# Fitting a minibinder to a bacterial LytTR-type domain

A methionine on a target helix, next to a tyrosine, offers a flexible, greasy side chain for a partner to lean on. The target is a bacterial HTH LytTR-type domain-containing protein, and the binder is a 73-residue minibinder. All structures and binding outcomes here come from computation, not experiment.

Target sequence: MWVLQRNREREVLIQTGDTVVKIPVSQILYIEKSKNYLEYHTRDQVYRIRGTIADVEDAFRKEGFSKCISGCLVNLKYVTKASKDTVWLSDITLPISRQRRNGFKEDLMRYMGGGY

Starting binder: VSSEPRATRRVKVILDGRVRTRTVEAPEGEYNVPPDHFLVAKEPVKVEGDDRLYQALAYRDENGEVVVILRPA

Modelled complex:
Amino acid sequence: MWVLQRNREREVLIQTGDTVVKIPVSQILYIEKSKNYLEYHTRDQVYRIRGTIADVEDAFRKEGFSKCISGCLVNLKYVTKASKDTVWLSDITLPISRQRRNGFKEDLMRYMGGGY
Amino acid sequence: VSSEPRATRRVKVILDGRVRTRTVEAPEGEYNVPPDHFLVAKEPVKVEGDDRLYQALAYRDENGEVVVILRPA
Repeated sequence: MWVLQRNREREVLIQTGDTVVKIPVSQILYIEKSKNYLEYHTRDQVYRIRGTIADVEDAFRKEGFSKCISGCLVNLKYVTKASKDTVWLSDITLPISRQRRNGFKEDLMRYMGGGY
Repeated sequence: VSSEPRATRRVKVILDGRVRTRTVEAPEGEYNVPPDHFLVAKEPVKVEGDDRLYQALAYRDENGEVVVILRPA
């Protein structure tokens, strides 16, 4: 997986069989592991590509994503509310594991510019 | 058209890594932050004496006081 920035918007290149799909990073709401696949959830559709969260985690952290549970990365741009164990992307809810509570909180605050 | 009345309130803000007290104008519900919650303002907020609009995240600090982190929109 590569993040490309050519003009003004970074994109993820996803190979699906013989086709390469370009997904603007800004359109991805969250990424969820499903067996041997990652599901890239956008408003309009879900893209499936082989991989693991570990394969992409560092790249997406640089793009403003944070892991809420071991199998899920959330685009902090879309967070509307968070509690100690739940994060909301408008009408979508995702859990926050106990192990990620402090780290997710700090990532959200840093994204907004309030980190130390 | 706004669906919620806007209110002004002097709150602790974090902007550019600095902590200050400023008057912020935002929809009234944006100040009702439960403990251990983070609320992201639905609309950009205005700050007294500043022409810029800000994205805002609100939470309660260790003393229970509302803090607002501001990011230029």

The methionine is M112, on a helical face with target K105, L108, M109 and Y111. In the starting model, binder strands 5 and 6 lie against this face, while strand 3 runs beside the target strand T80 to A82. Each design is made from, and compared with, the best one so far, called the template. Edits always refer to binder residues.

## Design 1: R71Y

Problem: Does R71Y make this a weaker binder of the target?

Solution: Yes, it is predicted to be much weaker. On strand 6, binder R71 hydrogen-bonds to the backbone of target Y111 and rests against Y111 and M112. With tyrosine, the model finds no reliable placement for the binder. A rigid ring probably cannot reproduce arginine's long reach to that backbone.

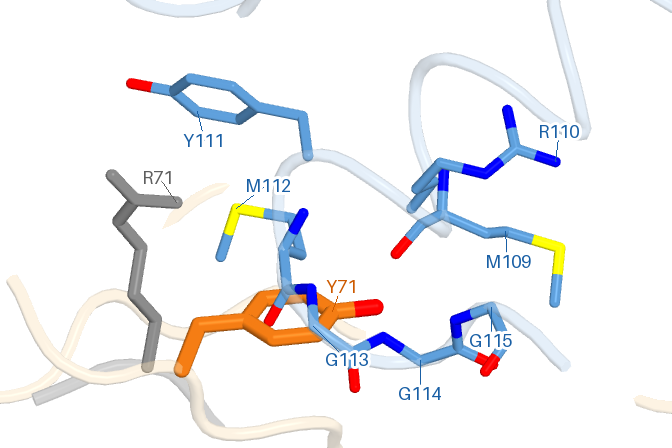
R71Y is laid onto the template's pose near target Y111 and M112, with the old side chain gray, the new one orange and target residues blue. These views use one predicted model apiece and draw its polar contacts as dashes; the text counts only contacts that most of the models share.

## Design 2: D36N

Problem: True or false: D36N strengthens binding to the target.

Solution: False; predicted binding gets far weaker. Binder D36, in a loop, only grazes target A82, S83 and K84, yet the asparagine variant has no dependable pose. Such light contacts explain little, though the lost negative charge may matter near a lysine.

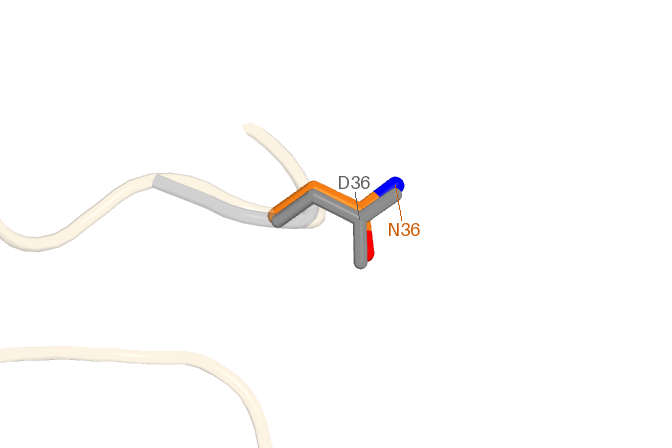
D36N is shown with no target residue close enough to draw.

## Design 3: R71W

Problem: Does the R71W variant represent an improvement in binding?

Solution: No, the prediction is a large regression. Tryptophan replaces the arginine that bonds to the backbone of target Y111, and the docking becomes uncertain. As with tyrosine, aromatic bulk seems a poor substitute for a flexible, positively charged hydrogen-bond donor.

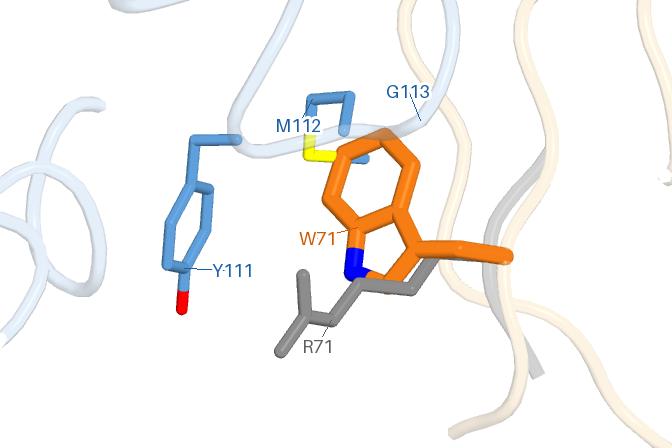
R71W is laid onto the template's pose beside target Y111, M112 and G113.

## Design 4: I14T

Problem: What's the verdict on I14T?

Solution: Unfavourable, with much weaker predicted binding. Binder I14, on strand 1, has no consistent contact with the target, but the threonine variant cannot be placed with confidence. The contacts do not account for this.

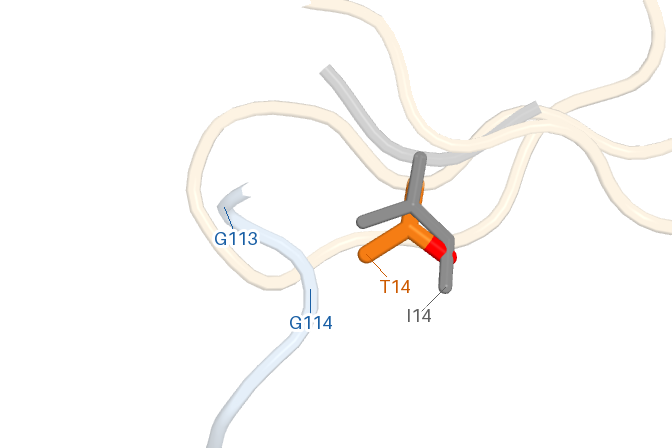
I14T is laid onto the template's pose near target G113 and G114.

## Design 5: V40Q

Problem: Predict the outcome of V40Q on complex formation.

Solution: Complex formation is predicted to be strongly disfavoured. On strand 3, binder V40 sits against target V79 and T80 and shares a backbone hydrogen bond with T80. Glutamine yields no trustworthy pose. Valine's compact, branched shape suits a strand, and a longer polar side chain may unsettle the pairing.

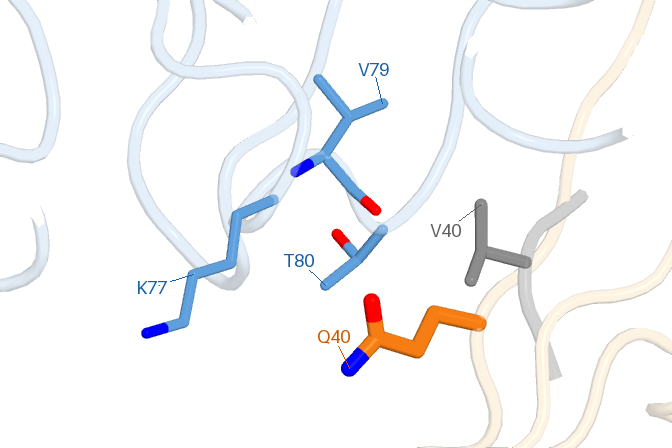
V40Q is shown near target K77, V79 and T80.

## Design 6: G29A

Problem: Might G29A make this a weaker binder?

Solution: Not weaker; much stronger, in fact, according to the prediction. Neither glycine nor alanine at this spot in binder helix 1 keeps contact with the target. Alanine generally favours helices more than glycine does, so it may steady the binder's fold. G29A joins the template.

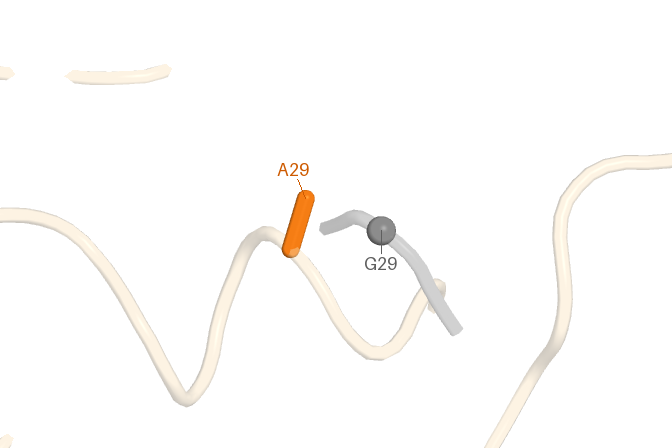
G29A is shown with no target residue within drawing range.

## Design 7: D36E/L57S/Y59I/R71L

Problem: True or false: D36E/L57S/Y59I/R71L strengthens binding.

Solution: False; computed binding weakens sharply, and no reliable pose emerges. In the template, binder L57 meets target L108 and M112, Y59 meets M109, and R71 bonds to the Y111 backbone, while D36 makes only glancing contacts. Serine removes nonpolar surface and leucine cannot supply arginine's hydrogen bond, but no single edit can be blamed.

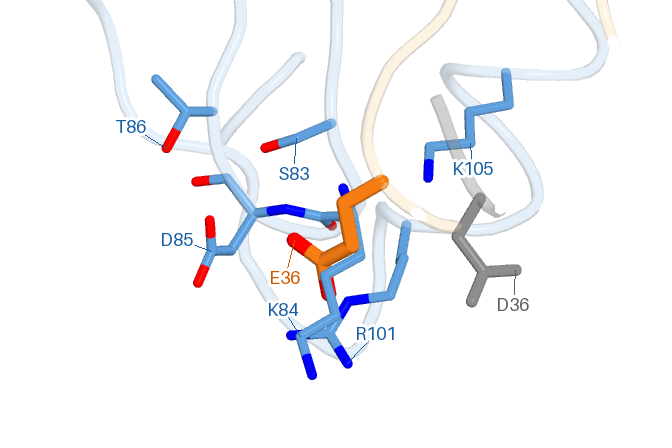
D36E is laid onto the template's pose near target S83, K84 and K105.

## Design 8: H37N/L57V/Y59I/I69Y

Problem: Does H37N/L57V/Y59I/I69Y improve binding?

Solution: No, it is modelled as a major regression, with the binder's position unresolved. Binder H37 normally touches target S83, while L57, Y59 and I69 together cover target L108, M109 and M112. Shrinking two of those side chains and enlarging the third may spoil the fit to the helix, although their effects cannot be separated.

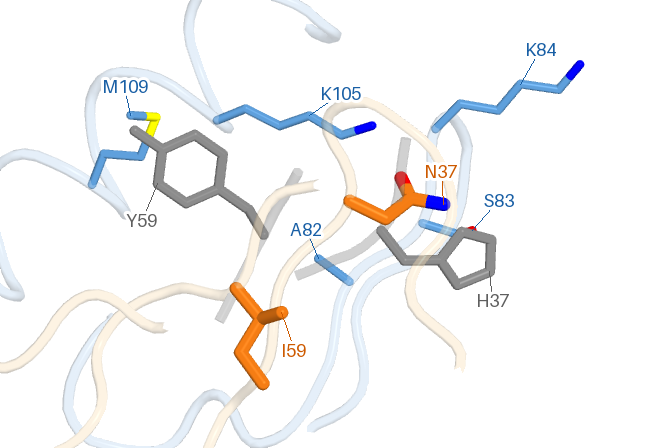
H37N and Y59I are laid onto the template's pose near target S83, K105 and M109.

## Design 9: T21E

Problem: What's the verdict on T21E?

Solution: Unfavourable, with weaker binding expected. Position 21, on binder strand 2, makes no lasting target contact before or after, so the interface offers no explanation. Glutamate may simply suit a strand less well than threonine.

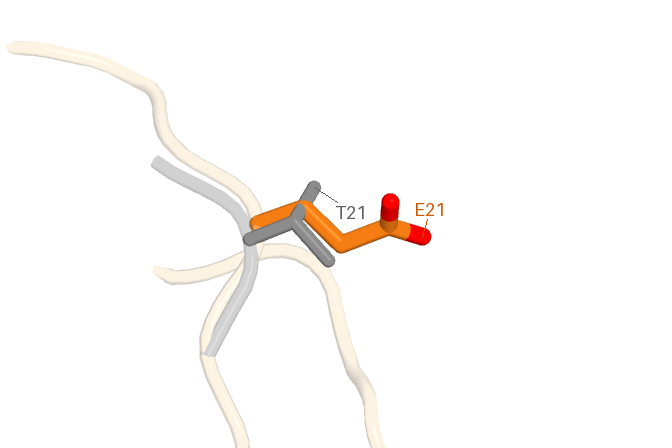
T21E is shown with no target residue near enough to appear.

## Design 10: I14V/F38V/L39V/L70I

Problem: Predict the outcome of I14V/F38V/L39V/L70I on complex formation.

Solution: The complex is predicted to be heavily disfavoured, and has no convincing pose. On strand 3, binder F38 bonds backbone to backbone with target A82 and reaches K105, L108 and M109, while L39 lies against K81. Valines may be too short for these jobs. Binder I14 and L70 only brush target G113 and M112 respectively, but their edits could also contribute.

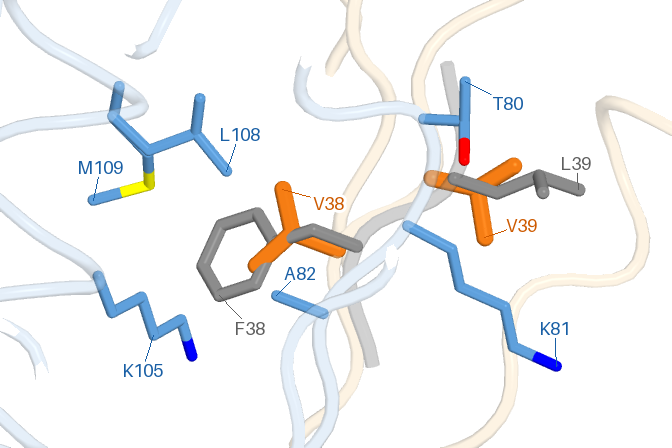
F38V and L39V are shown near target K81, A82, K105, L108 and M109.

## Design 11: H37D/V40F/Q55R/A56I

Problem: Would H37D/V40F/Q55R/A56I make this a weaker binder?

Solution: Yes, far weaker in the model, which settles on no clear pose. In the template, binder H37 touches target S83 and V40 pairs with T80. On strand 5, Q55 rests on target M112 and A56 skims it. Added bulk and altered charge may disturb both parts of the site, with no culprit isolated.

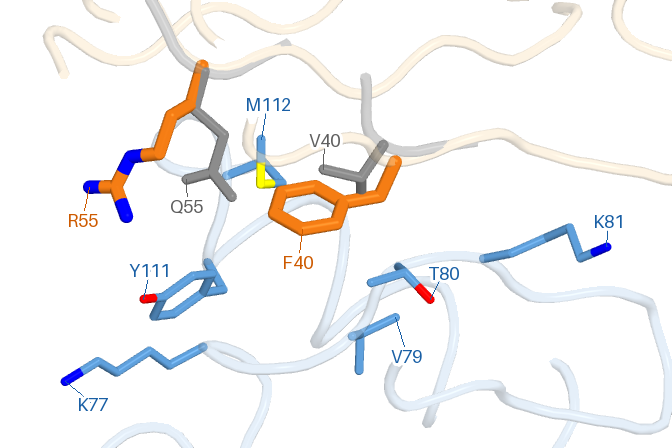
V40F and Q55R are laid onto the template's pose near target V79, T80, Y111 and M112.

## Design 12: V68L

Problem: True or false: V68L strengthens binding.

Solution: True, predicted binding improves. Position 68, on binder strand 6, has no steady target contact with either side chain, but binder L57 now also reaches target M109. The larger leucine may adjust the binder's own packing and so seat its sheet better on the helix. V68L is carried forward.

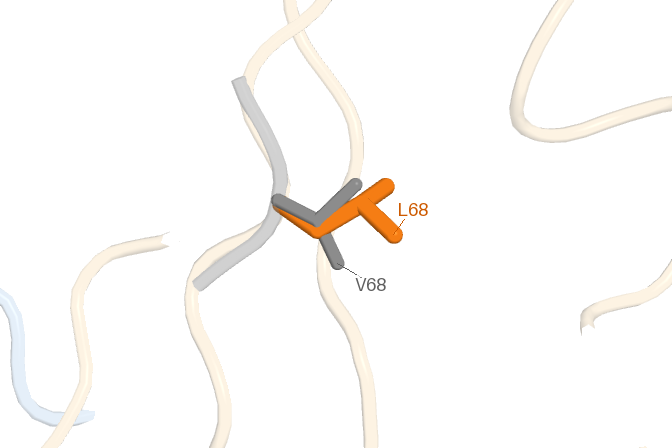
V68L is shown with no target residue close enough to include.

## Design 13: L39T

Problem: Does the L39T variant represent an improvement in binding?

Solution: No, a steep regression is predicted. Binder L39 lies against target K81, whereas threonine only just reaches T80 and K81. Lysine has a long hydrocarbon stem, which leucine probably covers better than a short, polar side chain can.

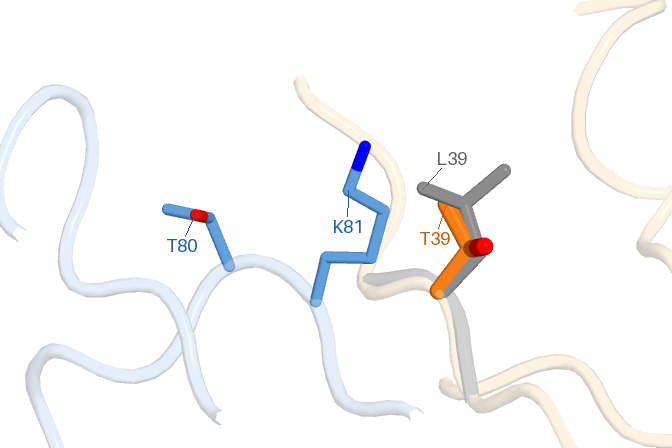
L39T is shown beside target T80 and K81.

## Design 14: I69E

Problem: What's the verdict on I69E?

Solution: Unfavourable, with far weaker computed binding. On strand 6, binder I69 nestles against target M109 and M112, and the glutamate variant has no credible pose. Burying a charge against two methionines is likely to be costly, since neither can replace the water it gives up.

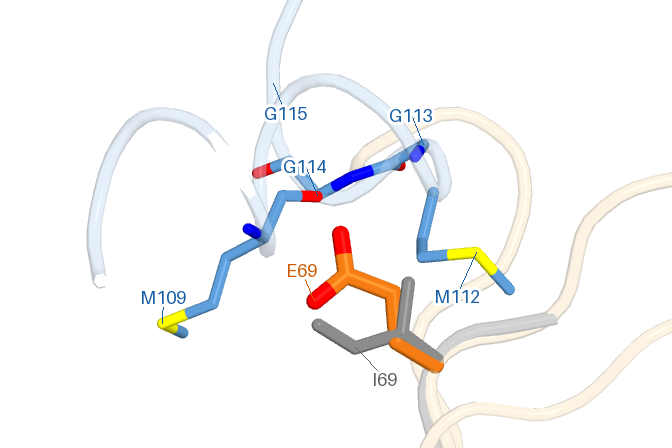
I69E is laid onto the template's pose near target M109, M112 and G113.

## Design 15: H37D

Problem: Predict the outcome of H37D on complex formation.

Solution: Complex formation is predicted to be disfavoured. Histidine and aspartate both touch target S83 from this binder loop, so the contact list does not explain the drop. The ring may offer a better surface, or a second negative charge beside binder D36 may be unwelcome.

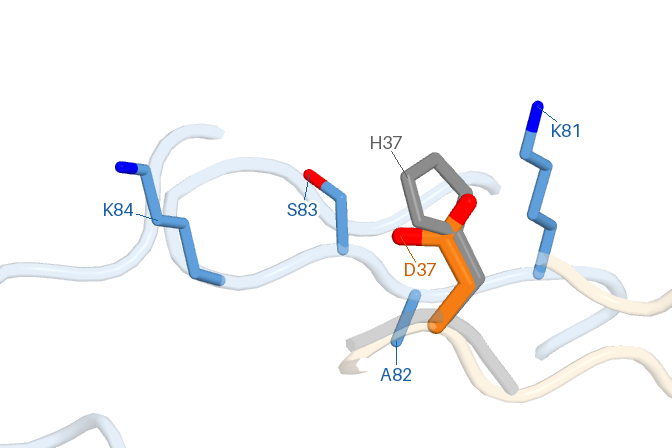
H37D is shown near target K81, A82, S83 and K84.

## Design 16: R20V/F38M/K42P/D51S

Problem: Does R20V/F38M/K42P/D51S make this a weaker binder?

Solution: Not weaker; it is predicted to be stronger. Binder M38 keeps phenylalanine's backbone bond to target A82 and its contacts with K105, L108 and M109, as suits another large nonpolar side chain. Position 20 on strand 2 and loop positions 42 and 51 have no steady target contact before or after. The gain cannot be assigned to any one edit, and all four enter the template.

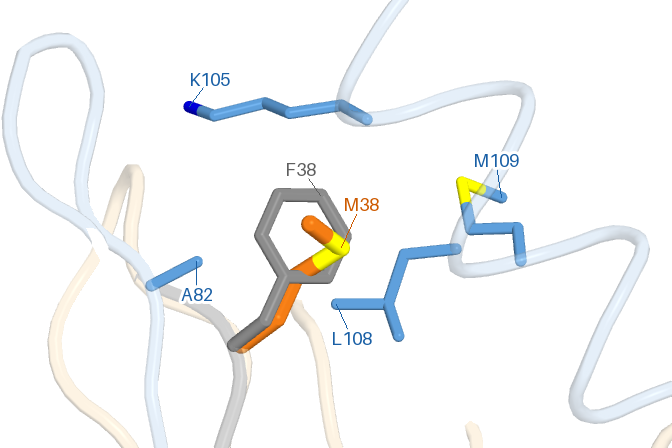
F38M is shown against target A82, K105, L108 and M109.

## Design 17: R71E

Problem: True or false: R71E strengthens binding.

Solution: False; modelled binding gets much weaker. Glutamate loses the hydrogen bond and the packing against target Y111, and merely grazes M112 and G113. Arginine can donate a hydrogen bond to a backbone carbonyl, while glutamate's carboxylate cannot. Together with the aromatic variants, this suggests that reach and a well-placed donor both matter.

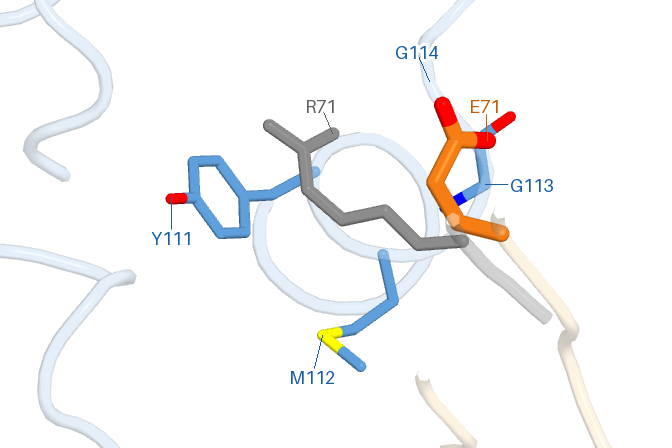
R71E is shown near target Y111, M112, G113 and G114.

## Design 18: I14A

Problem: Does the I14A variant represent an improvement in binding?

Solution: No; predicted binding is about the same, and the template stands. Binder A14 picks up a contact with target Y116 that isoleucine lacks, without evident benefit. Size alone therefore seems not to explain the threonine result. Polarity might, but the two edits are made on different templates.

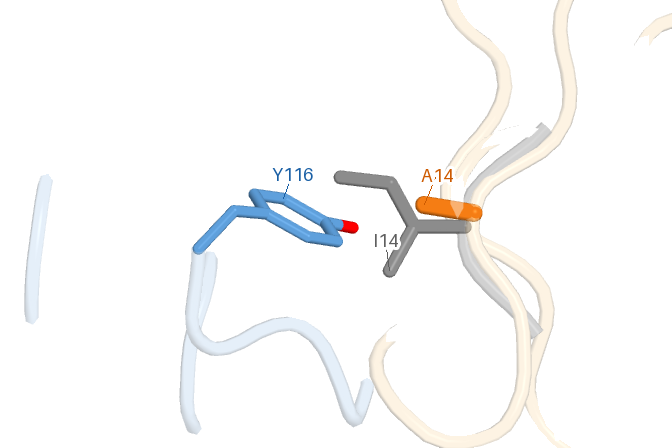
I14A is shown beside target Y116.

## Design 19: I14Q/M38E/L39Q/R71V

Problem: What's the verdict on I14Q/M38E/L39Q/R71V?

Solution: Unfavourable, with much weaker predicted binding and no secure pose. Binder I14 has no regular target contact, but M38 faces target L108 and M109, L39 covers K81, and R71 bonds to Y111. The edits make two nonpolar contacts polar and remove a hydrogen-bond donor. Any of these could hurt, and their shares are unknown.

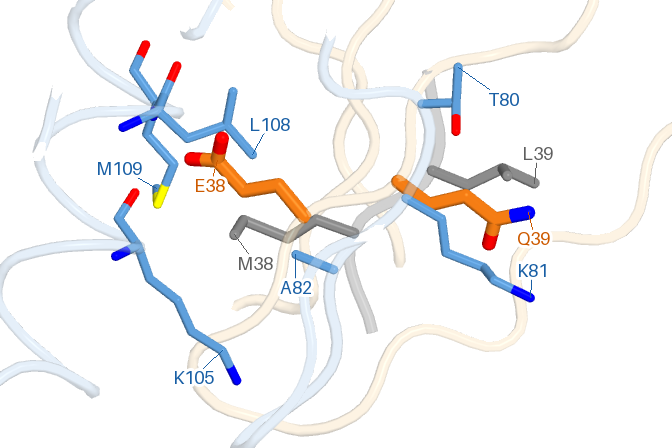
M38E and L39Q are laid onto the template's pose near target K81, A82, L108 and M109.

## The resulting binder

The best overall is design 16, which carries R20V/G29A/F38M/K42P/D51S/V68L. Its interface is modelled with confidence, and its predicted binding is far better than that of the starting binder.

Final binder: VSSEPRATRRVKVILDGRVVTRTVEAPEAEYNVPPDHMLVAPEPVKVEGDSRLYQALAYRDENGEVVLILRPA

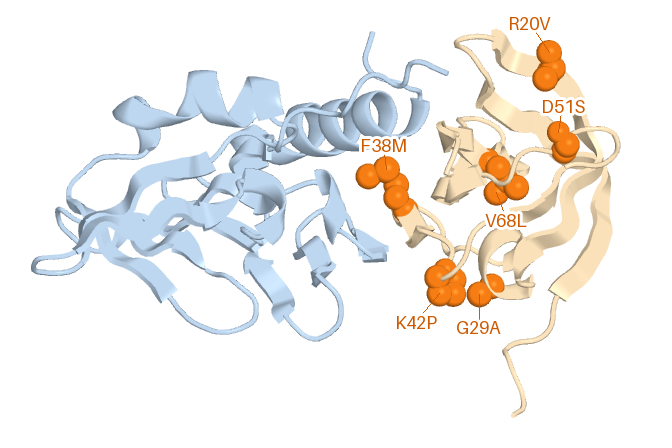
The final complex has the target in pale blue, the binder in pale orange and side chains that differ from the start as orange spheres.

## What this target wants

The predictions favour a binder strand paired with the target's strand, through backbone hydrogen bonds from binder 38 to target A82 and from binder 40 to target T80. Along it, they favour a large nonpolar residue at 38 (methionine or phenylalanine), leucine at 39 against target K81, and valine at 40. In the preceding loop, D36 and H37 fare better than their tested replacements.

Against the target helix, the favoured designs keep binder L57, Y59 and I69 as a largely nonpolar cover for target L108, M109 and M112. Beside them, binder R71 bonds to the backbone of target Y111.

The models argue against aromatic or acidic residues at binder 71, a negative charge at 69, a short polar residue at 39 and glutamine at 40. The gains with isolated causes, A29 and L68, lie away from the contacts, so the predictions favour preserving this interface while refining the fold behind it.